# Designing a minibinder for the SlyX homolog of Alphaproteobacteria

Target sequence: MADDAKLTERMDDLEVKFAFQQETIETLNSAVTDQWTEIDRLKKSLAQLQGQIADLEDSQGPADPGNIKPPHY

Starting binder sequence: SRRRRRLIRLLARFIRLTREFIKEVKENPDSDDAEKYLDEIERVYEQIKKEAPNSAAEVIAVVEENMKALREILKLKKKIEKKAKKLKKR

A model of the two together, with the target as the first chain:
Amino acid sequence: MADDAKLTERMDDLEVKFAFQQETIETLNSAVTDQWTEIDRLKKSLAQLQGQIADLEDSQGPADPGNIKPPHY
Amino acid sequence: SRRRRRLIRLLARFIRLTREFIKEVKENPDSDDAEKYLDEIERVYEQIKKEAPNSAAEVIAVVEENMKALREILKLKKKIEKKAKKLKKR
Repeated sequence: MADDAKLTERMDDLEVKFAFQQETIETLNSAVTDQWTEIDRLKKSLAQLQGQIADLEDSQGPADPGNIKPPHY
Repeated sequence: SRRRRRLIRLLARFIRLTREFIKEVKENPDSDDAEKYLDEIERVYEQIKKEAPNSAAEVIAVVEENMKALREILKLKKKIEKKAKKLKKR
């Protein structure tokens, strides 16, 4: 009887811990997914930025005296 | 031009540091090294803003969008570390 009551109390404690752990796992998974989404967005934006740097390297700038102006339109 | 070449070098450095930040976040999630990379990226971003002419507004908009993503990634890294700690505790 005393041992049964102690076991029941331990089971209740484990059930509460399990519920908290499940919630923590779900919020952790959401945070990891959000981080992966932001990383993918950043990778795409870096590719865009590399293209813009190449455009700056190729374009005429008013302050680049060694560069020939691009073809006119 | 010296200003245009400096801007290009700053943008190249921004890209290199951002790649190192991403690598650090993915490979060493428990380390503070990603924060150190972001601190340097912030300093480079301030220099980009100083050097960029008005004609580079499109480039600056992309850099600013990247800064928002970088800050969010670090915020999420800290949140992940905190929640992972909770799973290890009783």

All structures and binding changes described here are a computational model's predictions, not observations.

## Trial 1

What happens when the starting binder, the first baseline, takes F14->L in helix 1 and L70->P in helix 3?

Result: The pair is expected to reduce affinity sharply, and the complex can no longer be modelled reliably. In the baseline, F14 rests against target L49 and L70 against target L42. Proline disrupts backbone hydrogen bonding within a helix, making it the likelier culprit, though the smaller side chain at 14 may contribute. The baseline stays.

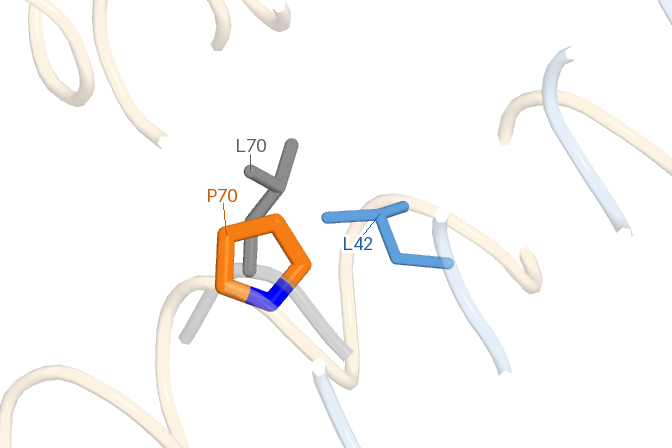
L70->P beside target L42, with the variant overlaid on the baseline pose; old side chains are gray, new ones orange and target residues blue. In every panel, a dashed line is a polar contact in that particular model; only those that persist from model to model count as bonds in the text.

## Trial 2

What does E72->L, in binder helix 3, do?

Result: This change is expected to enhance affinity. Both the old and new side chains lie against target E38. Leucine probably helps by removing repulsion between two negative charges while offering a nonpolar surface to the carbon stem of E38. This design becomes the baseline.

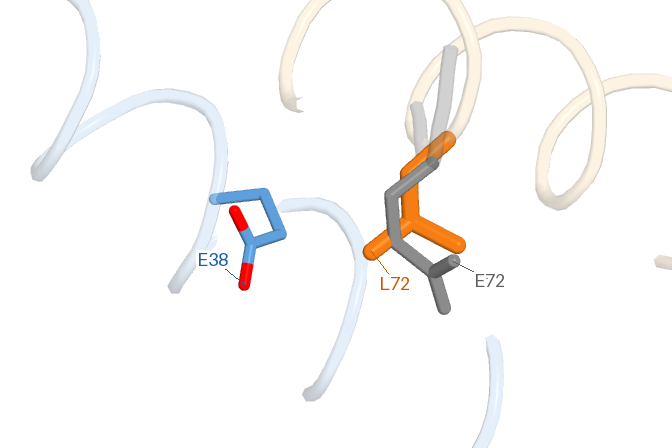
E72->L beside target E38.

## Trial 3

How does the binder fare with T18->I in helix 1 and N66->L in helix 3?

Result: Affinity is expected to stay about the same. I18 meets target L42 and L46, as threonine does. L66 keeps the contact with target L42, trades a hydrogen bond to S45 for simple contact, and reaches L46 and L49. Binder L11, I15 and V62 also gain contacts. The added nonpolar contact may merely offset the lost hydrogen bond. Neither change is kept.

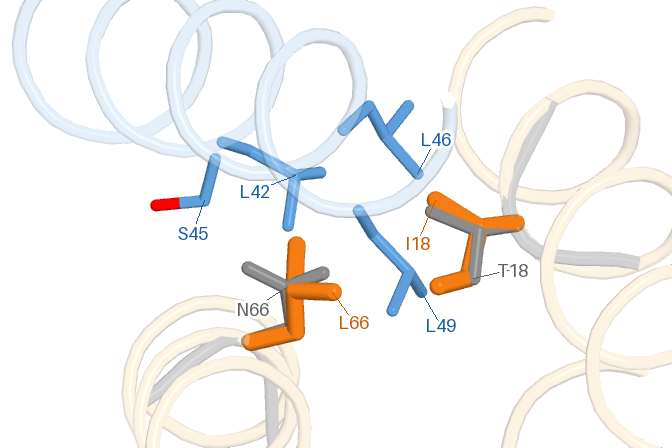
N66->L and T18->I among target L42, S45, L46 and L49, with the baseline binder overlaid on the new pose.

## Trial 4

What follows from R4->I and L11->Q, both in binder helix 1?

Result: Together they are expected to reduce affinity greatly, leaving no dependable binding pose. In the baseline, R4 hydrogen-bonds to target S59 and touches Q60, while L11 sits against target I53. Isoleucine's side chain cannot make that hydrogen bond, and glutamine puts a polar group at a hydrophobic contact. Either could be responsible, and both are dropped.

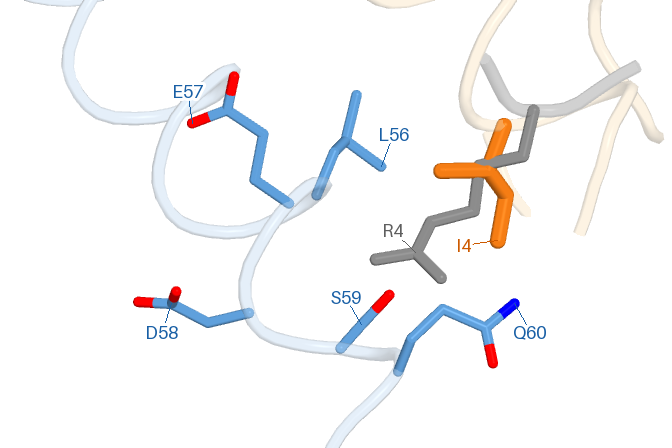
R4->I near target residues L56 through Q60, with the variant overlaid on the baseline pose.

## Trial 5

What is the effect of L76->V in binder helix 3?

Result: The change is expected to reduce affinity. L76 spans target A31, D34 and Q35, whereas the shorter valine misses D34. The hydrogen bond from the backbone of binder I73 to target Q35 also disappears. Leucine's reach seems to matter, and valine's poorer fit to helices may add to the cost. L76 stays.

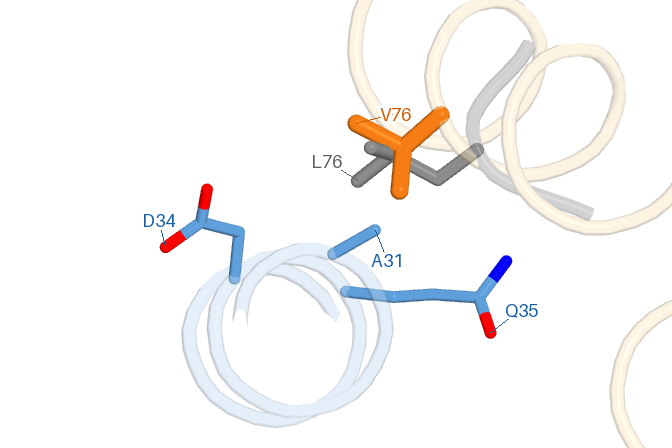
L76->V facing target A31, D34 and Q35.

## Trial 6

How do R4->D and I8->K, in binder helix 1, affect binding?

Result: They are expected to reduce affinity severely, and the model cannot place the binder with confidence. Aspartate is much shorter than the arginine that reaches target S59, and brings negative charge near the target's acidic E57 and D58. Lysine puts a charge where I8 covers target L56 and E57. Both are plausible causes, and the baseline stands.

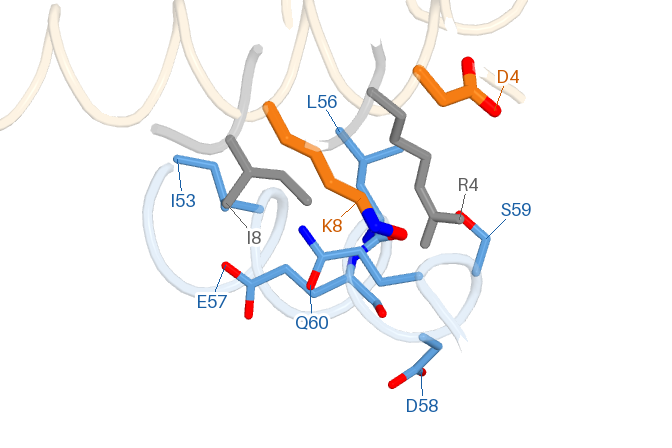
I8->K and R4->D near target I53, L56, E57, D58 and S59.

## Trial 7

What comes of pairing F14->M in helix 1 with E58->R in helix 3?

Result: This combination is expected to reduce affinity greatly, with no trustworthy pose remaining. Flexible methionine replaces the ring that leans on target L49, and arginine reverses the charge of a residue that only grazes target Q52. Both trials that replace F14 fare badly, suggesting that the ring matters, but each includes another change. Neither change carries forward.

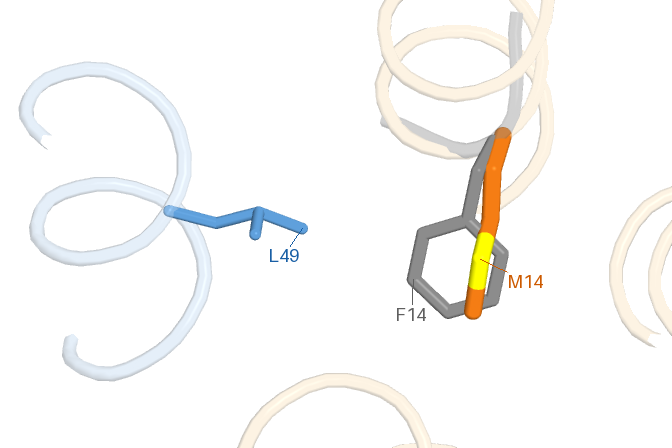
F14->M beside target L49, with the variant overlaid on the baseline pose.

## Trial 8

What happens with L11->P in helix 1 and I73->F in helix 3?

Result: The two are expected to reduce affinity drastically, and the binder's placement becomes uncertain. Proline probably distorts helix 1 where L11 meets target I53. I73 fits against target Q35, E38 and I39, where a bulky ring may not have room. Their effects cannot be separated, and the baseline is retained.

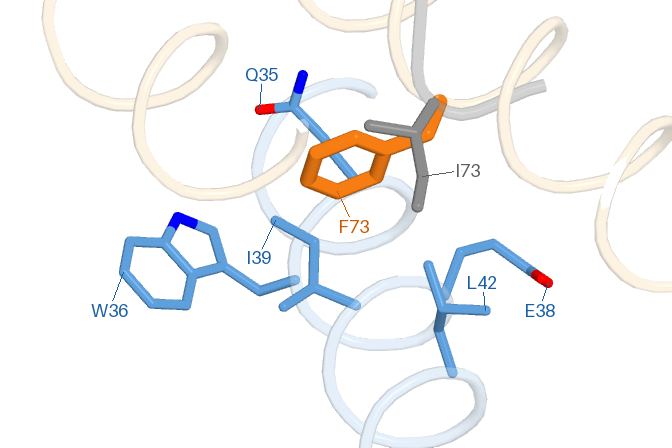
I73->F near target Q35, E38, I39 and L42, with the variant overlaid on the baseline pose.

## Trial 9

What do A12->V in helix 1 and K77->T in helix 3 do?

Result: They are expected to leave affinity essentially unchanged. Position 12 only brushes target I53 with either side chain. K77 has little contact with target Q35, whereas T77 hydrogen-bonds to it, but the bond from binder I73's backbone to Q35 is lost. The exchange may simply cancel out. Neither change is adopted.

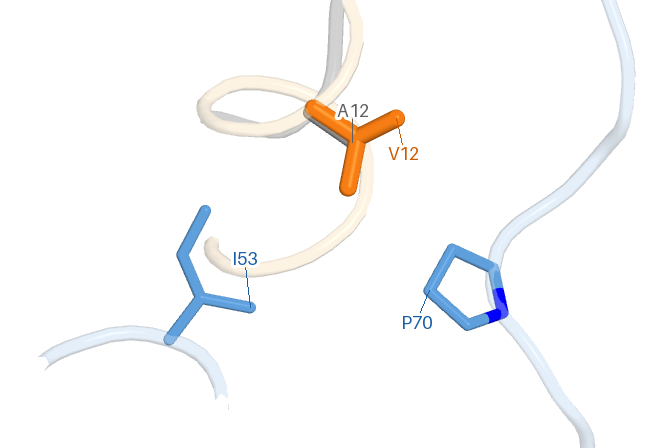
A12->V near target I53 and P70, with the baseline binder overlaid on the new pose.

## Trial 10

What if A12->V is instead combined with L72->I?

Result: Affinity is expected to hold roughly steady. V12 again skims target I53, and I72 lies against target E38 as leucine does. Position 72 appears to accept either branching pattern. The baseline keeps A12 and L72.

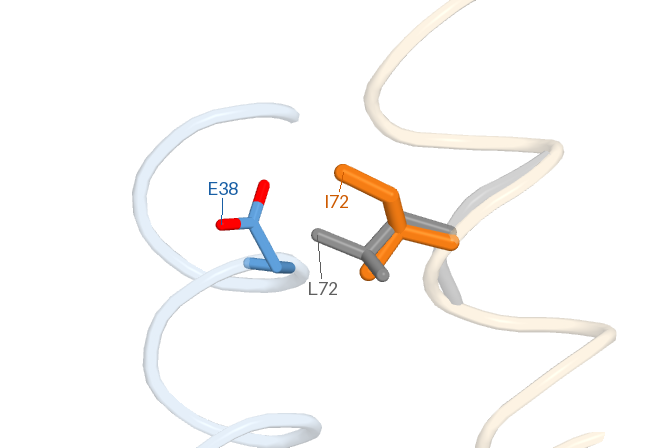
L72->I beside target E38.

## Trial 11

How does the binder respond to I8->V and I15->A in helix 1?

Result: These changes are expected to reduce affinity. V8 preserves the contacts with target L56 and E57. I15 sits firmly against target L49 and Q50, but alanine loses L49 and only grazes L46 and Q50. That points to position 15 as the likelier cause, although it is not tested alone. Both isoleucines stay.

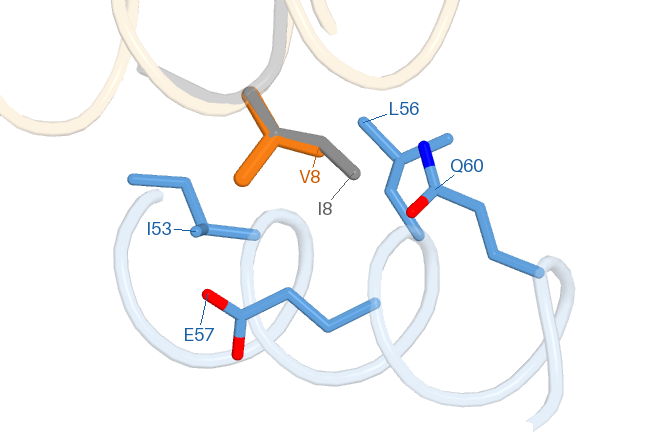
I8->V near target I53, L56, E57 and Q60, with the baseline binder overlaid on the new pose.

## Trial 12

What is the effect of I15->W with K26->Y, both in helix 1?

Result: The pair is expected to reduce affinity steeply, and no reliable complex emerges. Tryptophan may be too large for the space I15 occupies against target L49 and Q50. K26 touches target W36 and lies near the similarly charged target K43. Tyrosine would remove that repulsion, but any benefit is hidden by the overall loss. The baseline is unchanged.

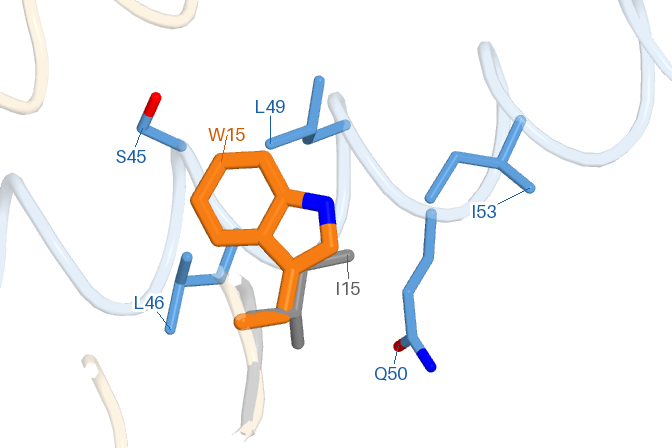
I15->W near target L46, L49, Q50 and I53, with the variant overlaid on the baseline pose.

## Trial 13

What do E58->G and N66->S, in binder helix 3, bring about?

Result: Together they are expected to enhance affinity. Position 58 remains in marginal contact with target Q52. N66 touches target L42 and hydrogen-bonds to S45, whereas S66 only brushes L42, S45 and L49. Meanwhile binder V62 gains contacts with target S45 and Q48, and binder A69 with target L42. Smaller side chains may let helix 3 settle closer, though neither change can be credited alone. Both enter the baseline.

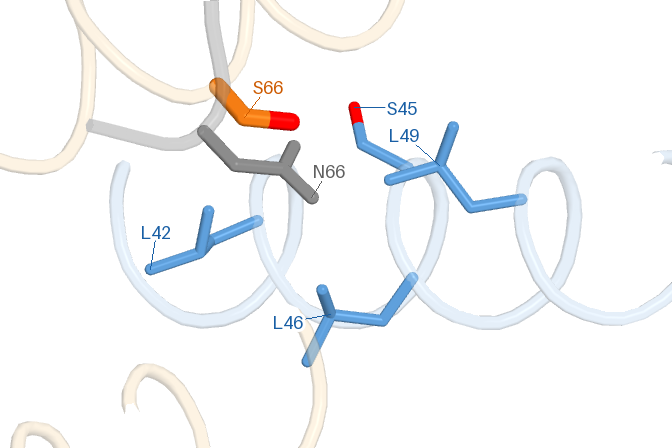
N66->S near target L42, S45, L46 and L49.

## Trial 14

How do S1->E, at the binder's N-terminus, and V59->I, in helix 3, perform?

Result: No appreciable change in affinity is expected. Position 1 makes no lasting target contact in either form. I59 keeps valine's contact with target Q52 and extends to L56, and binder R4 gains a hydrogen bond to the backbone of target L56. The contacts do not explain why no gain follows. The pair is set aside.

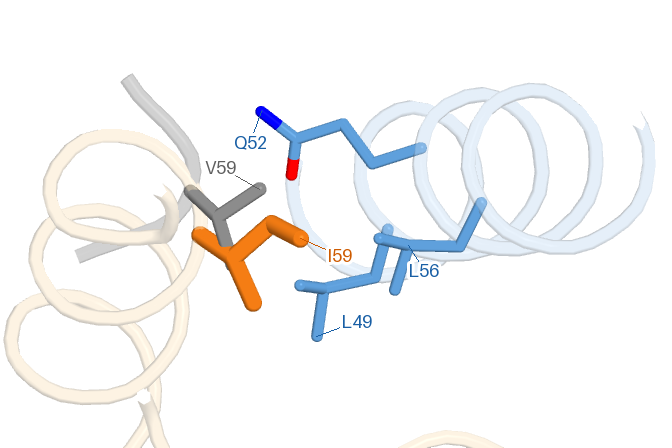
V59->I near target L49, Q52 and L56.

## Trial 15

What does L72->F do in binder helix 3?

Result: It is expected to leave affinity much as it is. The ring rests against target E38, like leucine, and finds no new partner. Since leucine, isoleucine and phenylalanine behave similarly, replacing the acid with a nonpolar group seems to matter more than exact shape. L72 remains.

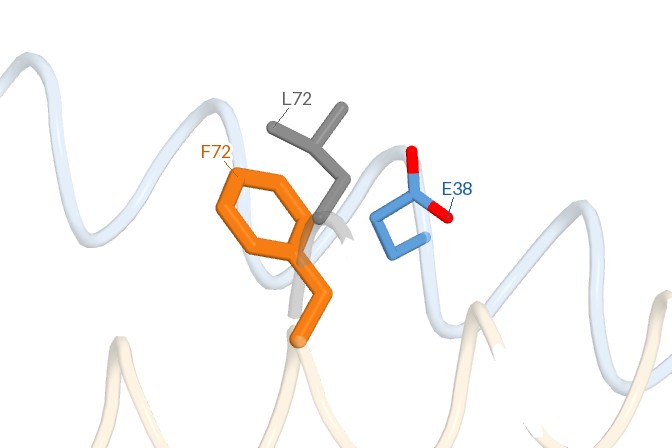
L72->F beside target E38.

## Trial 16

What happens when V59->I is paired with K83->N, also in helix 3?

Result: This pairing is expected to enhance affinity. I59 again adds target L56 to its contact with Q52. N83 keeps lysine's contacts with target T27 and L28 and adds T24, which binder K86 now meets too. Because V59->I brings no gain alongside S1->E, the short, neutral asparagine may be the main contributor, but it is never tested alone. Both changes join the baseline.

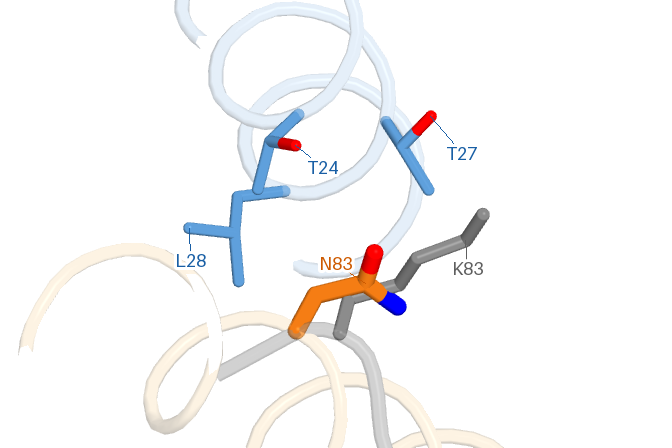
K83->N facing target T24, T27 and L28.

## Trial 17

How does L87->K, near the end of binder helix 3, affect binding?

Result: The change is expected to reduce affinity. L87 nestles against target T24, I25 and L28, while lysine only grazes T24. Binder N83 also loses target T27, and binder K86 loses T24. A charged side chain probably suits this largely hydrophobic patch poorly, loosening the end of the helix. L87 is kept.

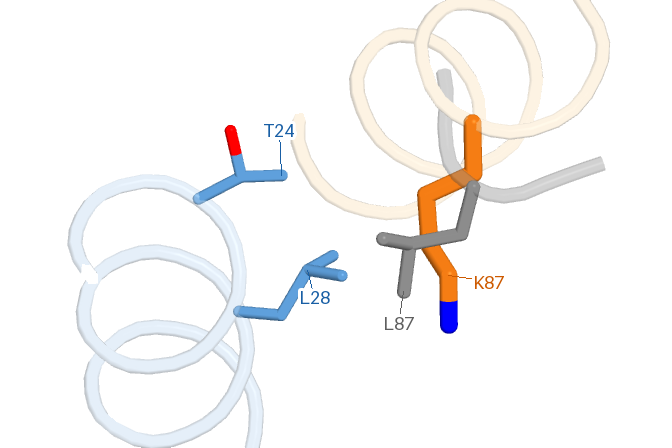
L87->K near target T24 and L28, with the baseline binder overlaid on the new pose.

## The final design

The best design comes from trial 16 and carries E58->G, V59->I, N66->S, E72->L and K83->N. Together these are expected to enhance affinity greatly over the starting binder, and the interface is predicted with confidence.

Final binder sequence: SRRRRRLIRLLARFIRLTREFIKEVKENPDSDDAEKYLDEIERVYEQIKKEAPNSAAGIIAVVEESMKALRLILKLKKKIEKNAKKLKKR

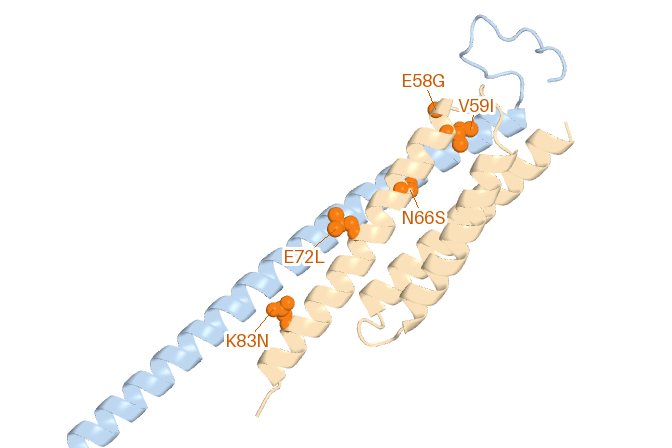
The whole final complex, with the target pale blue, the binder pale orange and the side chains that differ from the start as orange spheres.

## What this target wants from a binder

The predictions favor intact binder helices that cover a long, largely hydrophobic stripe on the target, including I25, L28, I39, L42, L46, L49, I53 and L56. Binder helix 1 supplies nonpolar I8, L11, F14, I15 and I22, with T18 among them and hydrogen bonds from R4 and R19 to target L56's backbone and Q50. Helix 3 supplies nonpolar I59, V62, V63, L70, I73, L76, I80 and L87.

The clearest preferences come from single changes: a nonpolar residue at binder position 72 opposite target E38, leucine's reach at 76, and leucine over lysine at 87. Paired changes more tentatively favor small residues at 58 and 66, a short neutral one at 83, isoleucine at 15, and keeping R4 and F14.

The predictions argue against an acid facing target E38, and suggest avoiding proline within the helices, polar or charged groups at hydrophobic contacts, and large rings at binder positions 15 and 73. Additional contacts alone do not guarantee higher predicted affinity.